Side-chain changes in a minibinder against an anti-sigma factor antagonist

The target was an anti-sigma factor antagonist from Bacillota.

Target sequence: MLEIENNCGESASCLKLIGELDISTVEKFRASIEKVPETIAEVDLDFSGLEFVDSTGIGSLVQVMNQMKAQDKKVMVKGISKEIYEVFVRLGIPELMGQGHFECSGN

Starting minibinder sequence: MKMTAEEIREIVDEFEKEIEETGDADTIFGILLKLLFFIFGNVDNKEEYLEVLERIVKIINEKFGDDDEKLEFLRDFLESQIERLRELIAKQ

Predicted complex (target, then binder):
């Protein structure tokens, strides 16, 4: 199950992901990204409520981050747990996408 | 952005050929990651996704066994993903 809380301002949006990001829920994640207005210049993806992510969830995140870069939007992944971030690091995700796009919770 | 099962298999075959042309574990790790990122964005059928993950694990096992820490981690990670995916398919 995935719930997404969206707090959209004038030029920035924060999407909080709550629950699981996996093959059963990635379509809901993609749909929420498509709803972000073109006028939004910055998107924060808040992972502090994310309990699980599988390889499909990771792939969908990479795809979304690349879409945001192509639209000249700034994207940040915030609140990612140390456990999930370690998996990302070992898969080379921050090196691929840019380490400055990730902020861990309680580092 | 959906691909057919045949197109997915052809792409996996192409990546496997690249892997056969190199003996370097770091290069193979990079090739497999590129494949995974490509497949993640283009497969929405659980059974097809499972098949791809199983092929990647098979490639790692055939080419390297337990000789490289990064490939061991990738294999173990994918095996955990395979287990969860089988559970999701069984619940359908």
């Amino acid at each position: 199950m995935l719930e997404i809380e969206n707090n959209c301002g004038e030029s920035a949006s924060c999407l909080k992901l709550i629950g699981e990001l996996d093959i059963s829920t990635v379509e809901k994640f993609r749909a929420s990204i498509e709803k972000v207005p073109e006028t939004i210049a910055e998107v924060d993806l808040d992972f502090s409520g994310l309990e699980f992510v599988d390889s499909t969830g990771i792939g969908s995140l990479v795809q979304v981050m690349n879409q945001m870069k192509a639209q000249d939007k700034k994207v940040m992944v915030k609140g990612i747990s140390k456990e999930i971030y370690e998996v990302f690091v070992r898969l080379g995700i921050p090196e691929l996408m840019g380490q400055g796009h990730f902020e861990c919770s309680g580092n | 952005m959906k691909m057919t099962a045949e197109e997915i298999r052809e792409i996996v075959d192409e990546f496997e050929k690249e892997i056969e042309e190199t003996g370097d574990a770091d290069t193979i790790f990079g090739i497999l990651l590129k494949l995974l990122f490509f497949i993640f964005g283009n497969v929405d059928n659980k059974e097809e996704y499972l098949e791809v993950l199983e092929r990647i694990v098979k490639i790692i096992n055939e080419k390297f066994g337990d000789d490289d820490e990064k490939l061991e981690f990738l294999r173990d990670f994918l095996e955990s993903q395979i287990e969860r995916l089988r559970e999701l398919i069984a619940k359908q």

All structures and effects on binding described here were inferred by computation, and none was observed in an experiment.

1. The first variant, Q81A/R84W, altered two residues in the binder's fourth helix. Gln81 had rested against the target's Asp54 and hydrogen-bonded to the backbone of Ser55, while Arg84 had formed salt bridges with Glu20 and Asp22 and leaned on Phe52. The variant ranked worse than the parent sequence, here the starting design, and could not be placed reliably on the target. Alanine has no side-chain hydrogen-bonding group, and tryptophan offers no positive charge to an acidic loop. Either loss could have mattered, but their effects could not be separated.

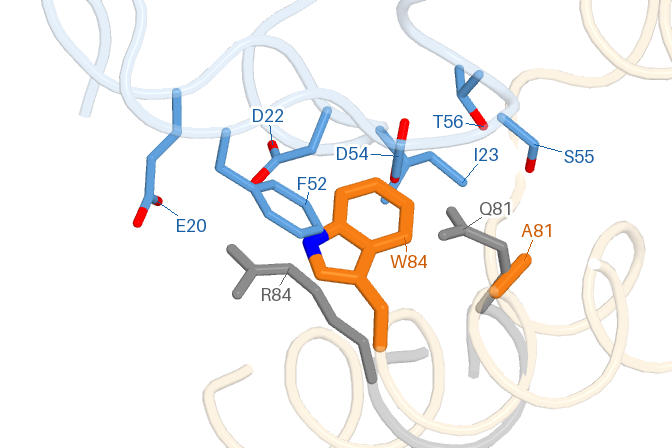
Q81A/R84W, overlaid on the parent's pose near the target's Glu20, Asp22, Phe52, Asp54 and Ser55, with old side chains in gray, new ones in orange and target residues in blue. Here and below, any dashes link polar atoms that lie close in one sampled model; the text goes by what most predictions agree on, which may be fewer bonds.

2. G41S added a small polar side chain to the binder's second helix, where Gly41 had only grazed the target's Arg30 and Gln63. This variant scored below the parent, and no dependable binding arrangement emerged. The faint original contacts did not explain the result, although glycine may have allowed a close approach or a backbone shape that serine disfavored.

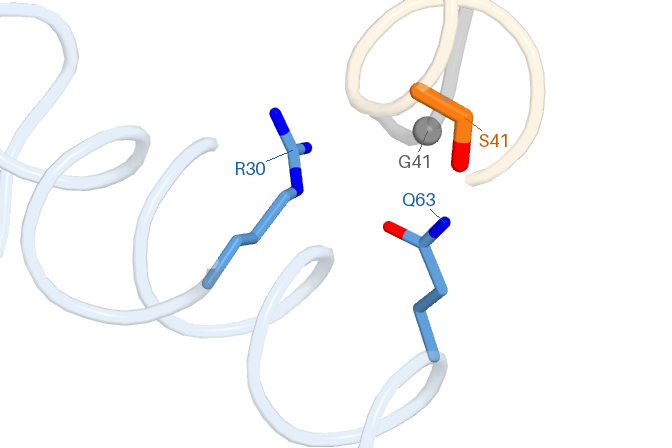
G41S beside the target's Arg30 and Gln63.

3. In the fourth helix, F73D replaced a phenylalanine that had lain against the target's Arg90 and Leu91. The change ranked worse and left the binder's position uncertain. Aspartate might in principle pair with arginine, but it is short and charged, and it probably could not replace the broad nonpolar surface that the ring had presented to Leu91 and the stem of Arg90.

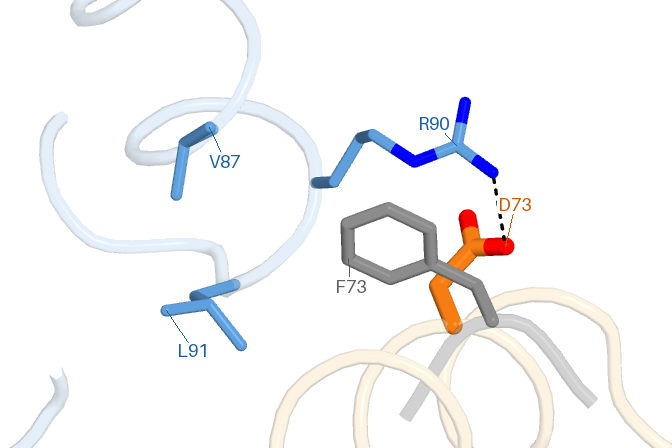
F73D with the target's Val87, Arg90 and Leu91.

4. L33V/F37L reduced the size of two hydrophobic residues in the second helix. Leu33 had touched the target's Leu91, and Phe37 had sat against Ile93 and Leu96. The pair scored above the starting design and became the new parent sequence. Val33 only brushed Leu91, but the binder's Phe29 now reached that residue, while Leu37 kept the contact with Ile93 and met Val62 in place of Leu96. Smaller side chains may have let the helix settle differently onto this nonpolar surface, though neither change could be credited alone.

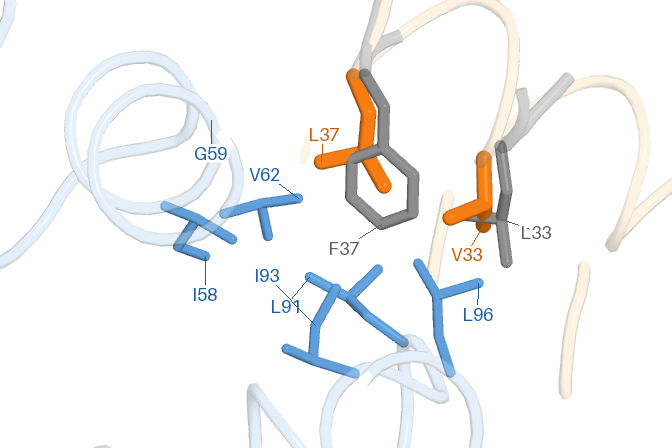
L33V/F37L facing the target's Val62, Leu91, Ile93 and Leu96.

5. L35I exchanged leucine for its isomer at a second-helix position that had no consistent contact with the target. The variant ranked about level with the parent and was not retained. Ile35 likewise stayed clear of the target, and the binder's Phe77 lost a contact with the target's Ser55 at no evident cost. A conservative change away from the interface apparently had little to alter.

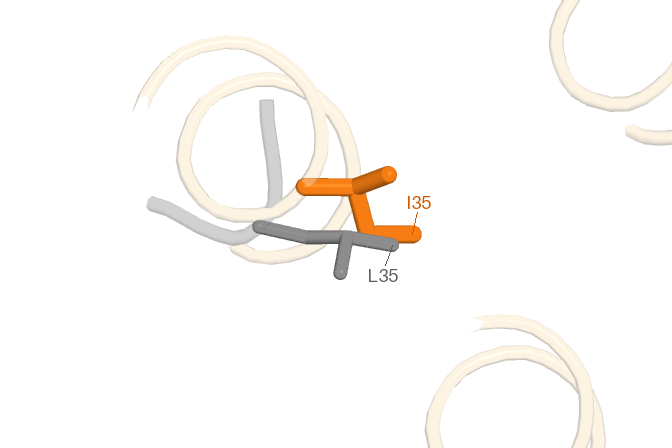
L35I, with no target residue near enough to be drawn.

6. Q81T shortened Gln81, which in the current parent lay against the target's Asp54 and Ser55 and hydrogen-bonded to both the backbone and the side chain of Ser55. It scored below the parent, with no well-defined placement on the target. Threonine is also polar, but its hydroxyl sits close to the backbone and probably could not span the distance covered by the glutamine amide. This result suggested that losing Gln81 could have been enough to account for the first variant.

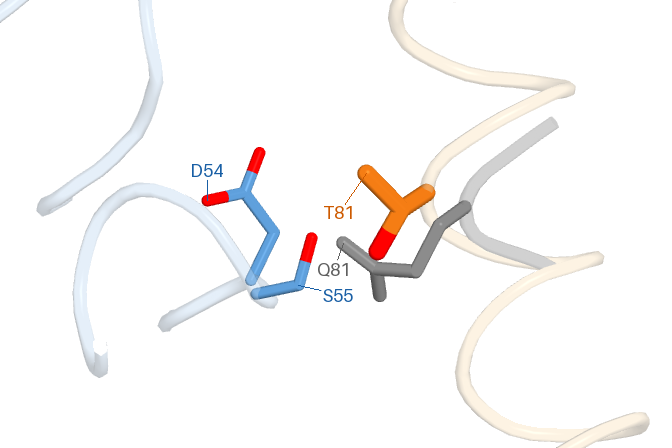
Q81T next to the target's Asp54 and Ser55.

7. F29H put a smaller, more polar ring in the second helix, where Phe29 had come to rest on the target's Leu91. The ranking was essentially unchanged, and the parent was kept. His29 made only glancing contact with Arg90 and Leu91. Close packing at this position therefore seemed dispensable, which made the new Phe29 contact a doubtful explanation for the gain in variant 4.

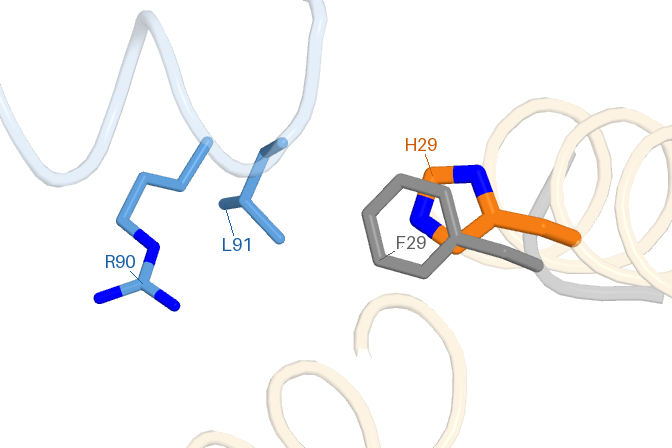
F29H near the target's Arg90 and Leu91.

8. L85K introduced a long, positively charged side chain in the fourth helix, where Leu85 had been in marginal contact with the target's Ile23. The result ranked worse than the parent. Lys85 did press against Ile23, but the binder's Tyr49, in the third helix, lost its packing with Ile23 and Thr56, and Phe40 also parted from Thr56. The lysine may have intruded on a site better occupied by these aromatic residues, gaining its own contact at their expense.

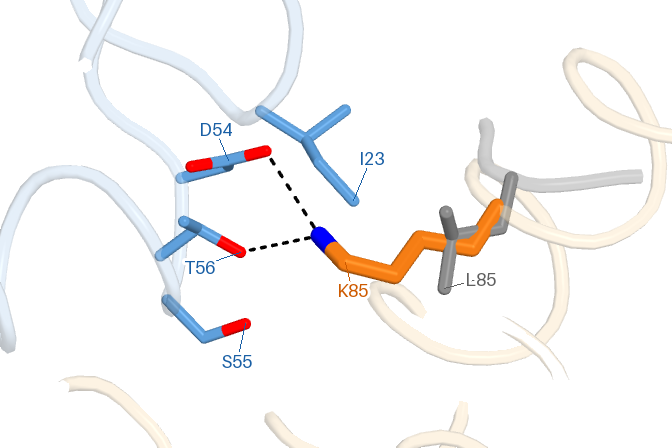
L85K with the target's Ile23, Asp54, Ser55 and Thr56.

9. L36V shortened Leu36, a second-helix residue that did not regularly touch the target in this parent. The variant scored neither above nor below the parent to any clear degree and was set aside. Val36 made no lasting contact either, so trimming the side chain presumably removed little from the interface.

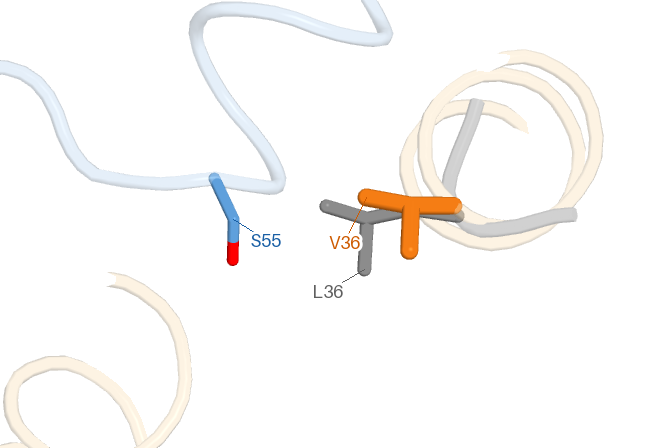
L36V and the target's Ser55.

10. G41D/Q81T combined an acidic residue at position 41 with the threonine tried earlier. Gly41 had lightly touched the target's Gln63, and Gln81 had packed against Asp54 and Ser55 while hydrogen-bonding to the latter. Together the changes ranked worse, and the complex had no reliable geometry. Since Q81T had produced this outcome by itself, the variant revealed little about aspartate at position 41.

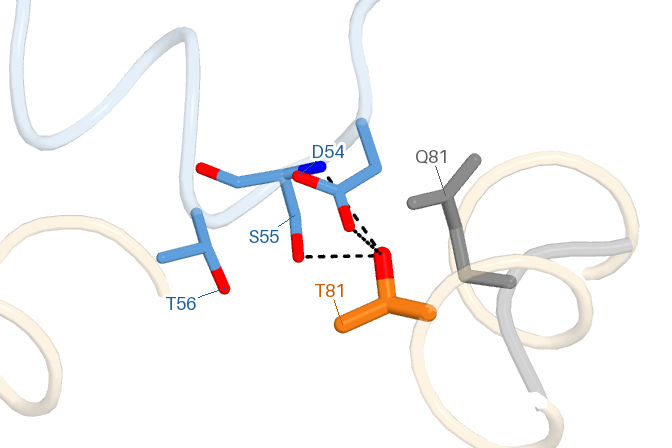
The Q81T change of this variant beside the target's Asp54, Ser55 and Thr56.

11. F73L kept position 73 hydrophobic while removing its ring, which in this parent covered the target's Val87, Arg90 and Leu91. The variant scored far below the parent and could not be docked with any certainty. With both aspartate and leucine faring poorly, unwanted charge could not be the whole explanation. The size and flat face of phenylalanine were probably what suited this part of the target helix.

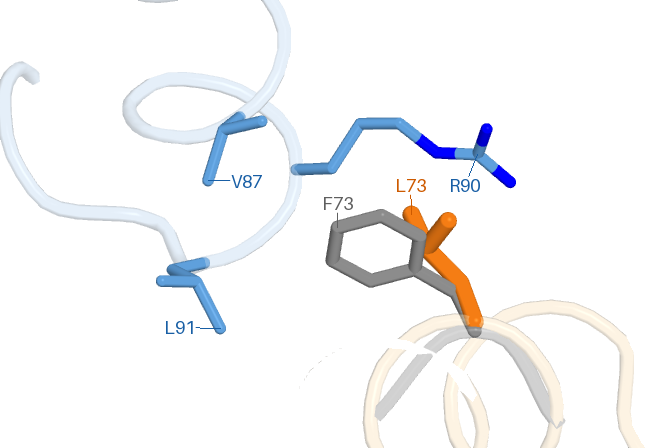
F73L overlaid on the parent's pose, with the target's Val87, Arg90 and Leu91.

12. L85T placed a short polar residue where Leu85 had skimmed the target's Ile23. This variant ranked better and took over as the parent sequence. Thr85 had no persistent target contact, but the binder's Asn42 gained a hydrogen bond to Gln63, and Tyr49 packed against Ser55 instead of hydrogen-bonding to it. The binder's Phe40 and Phe77 lost contacts with Gly59 and Ser55, respectively. These mixed shifts gave no clear cause, although the contrast with lysine suggested that a compact side chain left neighboring residues more room to settle.

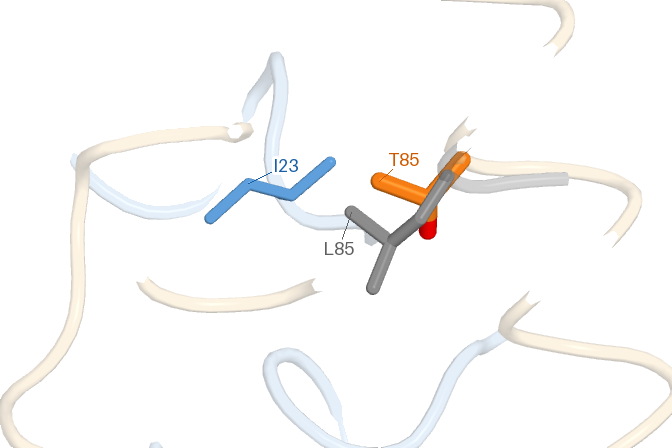
L85T near the target's Ile23.

13. Q81T was next applied to the parent carrying Thr85, in which Gln81 rested on the target's Asp54 without a steady hydrogen bond. It ranked far worse. Thr81 still touched Asp54, and the binder's Tyr49 gained hydrogen bonds to Ser55 and Thr56, but Tyr49 no longer packed against Ser55 and the bond from Asn42 to Gln63 disappeared. The contacts did not account for so large a drop, and the added hydrogen bonds evidently did not ensure stronger predicted binding.

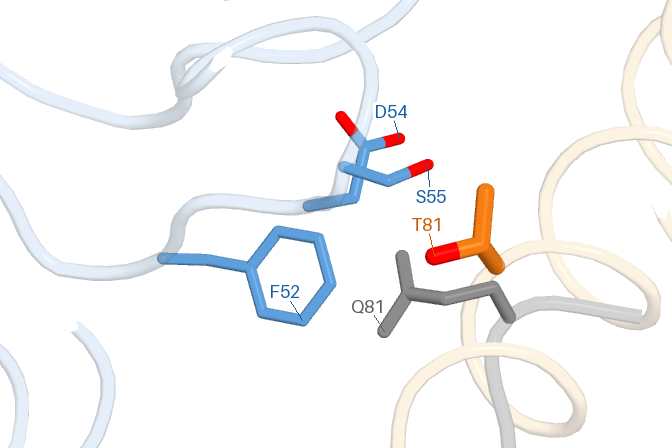
Q81T with the target's Phe52, Asp54 and Ser55.

14. Q81Y offered a large aromatic side chain in place of the same glutamine, again starting from its contact with the target's Asp54. The variant fell far below the parent in score, and its position on the target was unresolved. Tyrosine can form hydrogen bonds, but its rigid ring may have been too bulky here. As both smaller and larger replacements had done poorly, the site appeared to suit glutamine's combination of reach, slenderness and a polar tip.

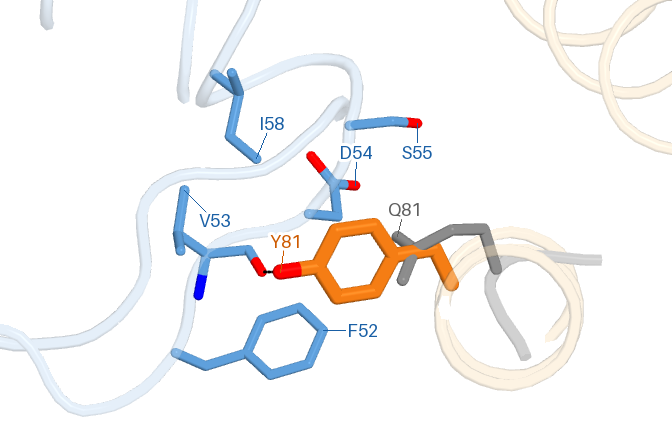
Q81Y beside the target's Phe52, Val53, Asp54, Ser55 and Ile58.

15. F40R replaced a second-helix phenylalanine that had lain across the target's Ser55 and Thr56. The change ranked far worse than the parent, and no convincing complex was obtained. Although these target residues are polar, they sit at the start of a helix, where a flat ring could lie close. Arginine probably lost that fit and brought a charge that was costly to bury.

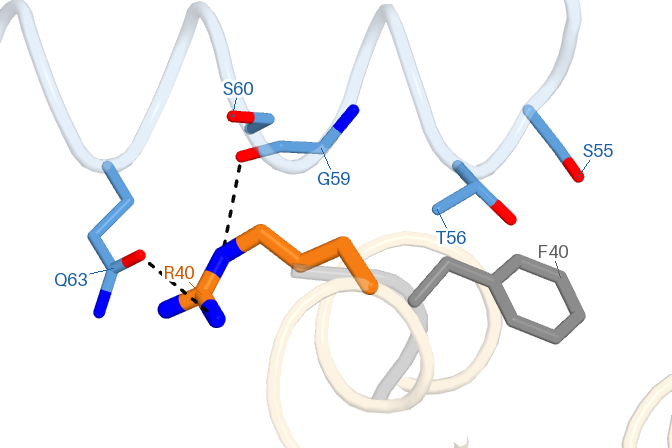
F40R facing the target's Ser55, Thr56, Gly59, Ser60 and Gln63.

16. L36Y enlarged Leu36, which in the current parent had come into contact with the target's Ser55. The variant scored above the parent and was adopted. Tyr36 hydrogen-bonded to Ser55 and packed against Ser55, Ile58 and Leu91. Elsewhere on the binder, Tyr49 gained a hydrogen bond to Asp54, Phe73 met Val87, Phe77 met Ile58, and Asp44 was no longer close to the like-charged Glu27. Tyrosine seemed to fill space that leucine and valine had left open, with a ring for the nonpolar residues and a hydroxyl for the serine.

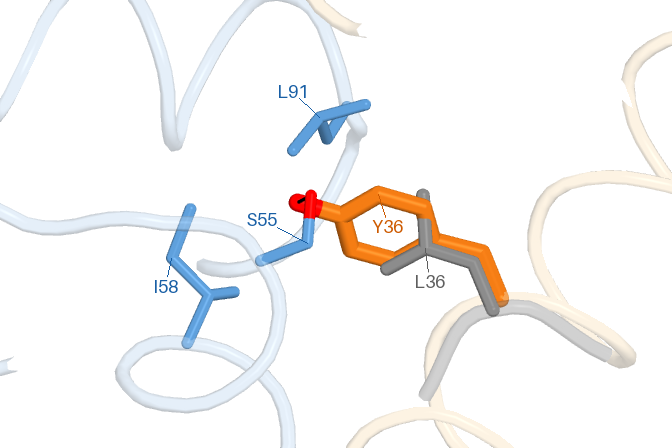
L36Y with the target's Ser55, Ile58 and Leu91.

The best design overall carried L33V/L36Y/F37L/L85T. It ranked far better than the starting design, and its interface was predicted with confidence.

Final minibinder sequence: MKMTAEEIREIVDEFEKEIEETGDADTIFGILVKLYLFIFGNVDNKEEYLEVLERIVKIINEKFGDDDEKLEFLRDFLESQIERTRELIAKQ

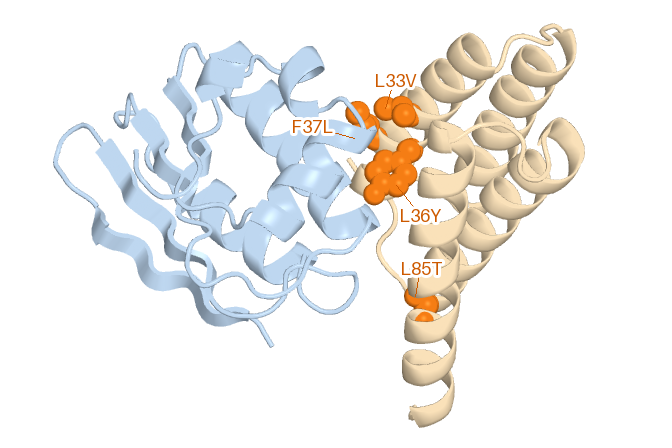
The whole final complex, with the target in pale blue, the binder in pale orange and the side chains that differ from the start as orange spheres.

The predictions favored a binder that surrounded the target's Asp54, Ser55 and Thr56 with aromatic rings and well-placed polar groups. Phe40 lay on Ser55, Tyr36 and Tyr49 combined packing with hydrogen bonding, and position 81 suited glutamine over every alternative tried. The nonpolar surface formed by the target's Ile58, Val87, Leu91 and Ile93 was covered by Tyr36, Phe73, Phe77 and Leu37, with the ring at position 73 appearing especially important. Around this core, the binder's Arg84 paired with Glu20 and Asp22, Lys46 rested on Ile23, Asn42 bonded to Gln63, and the backbone of Gly41 bonded to Arg30. Of these outer residues, only Gly41 was changed on its own.

The predictions also favored a short side chain at position 85 and the smaller hydrophobic pair at 33 and 37, and they tolerated modest changes at 29 and 35. They weighed against a charge in place of Phe40 or Phe73, leucine at 73, serine at 41, lysine at 85, and shorter or bulkier substitutes for Gln81.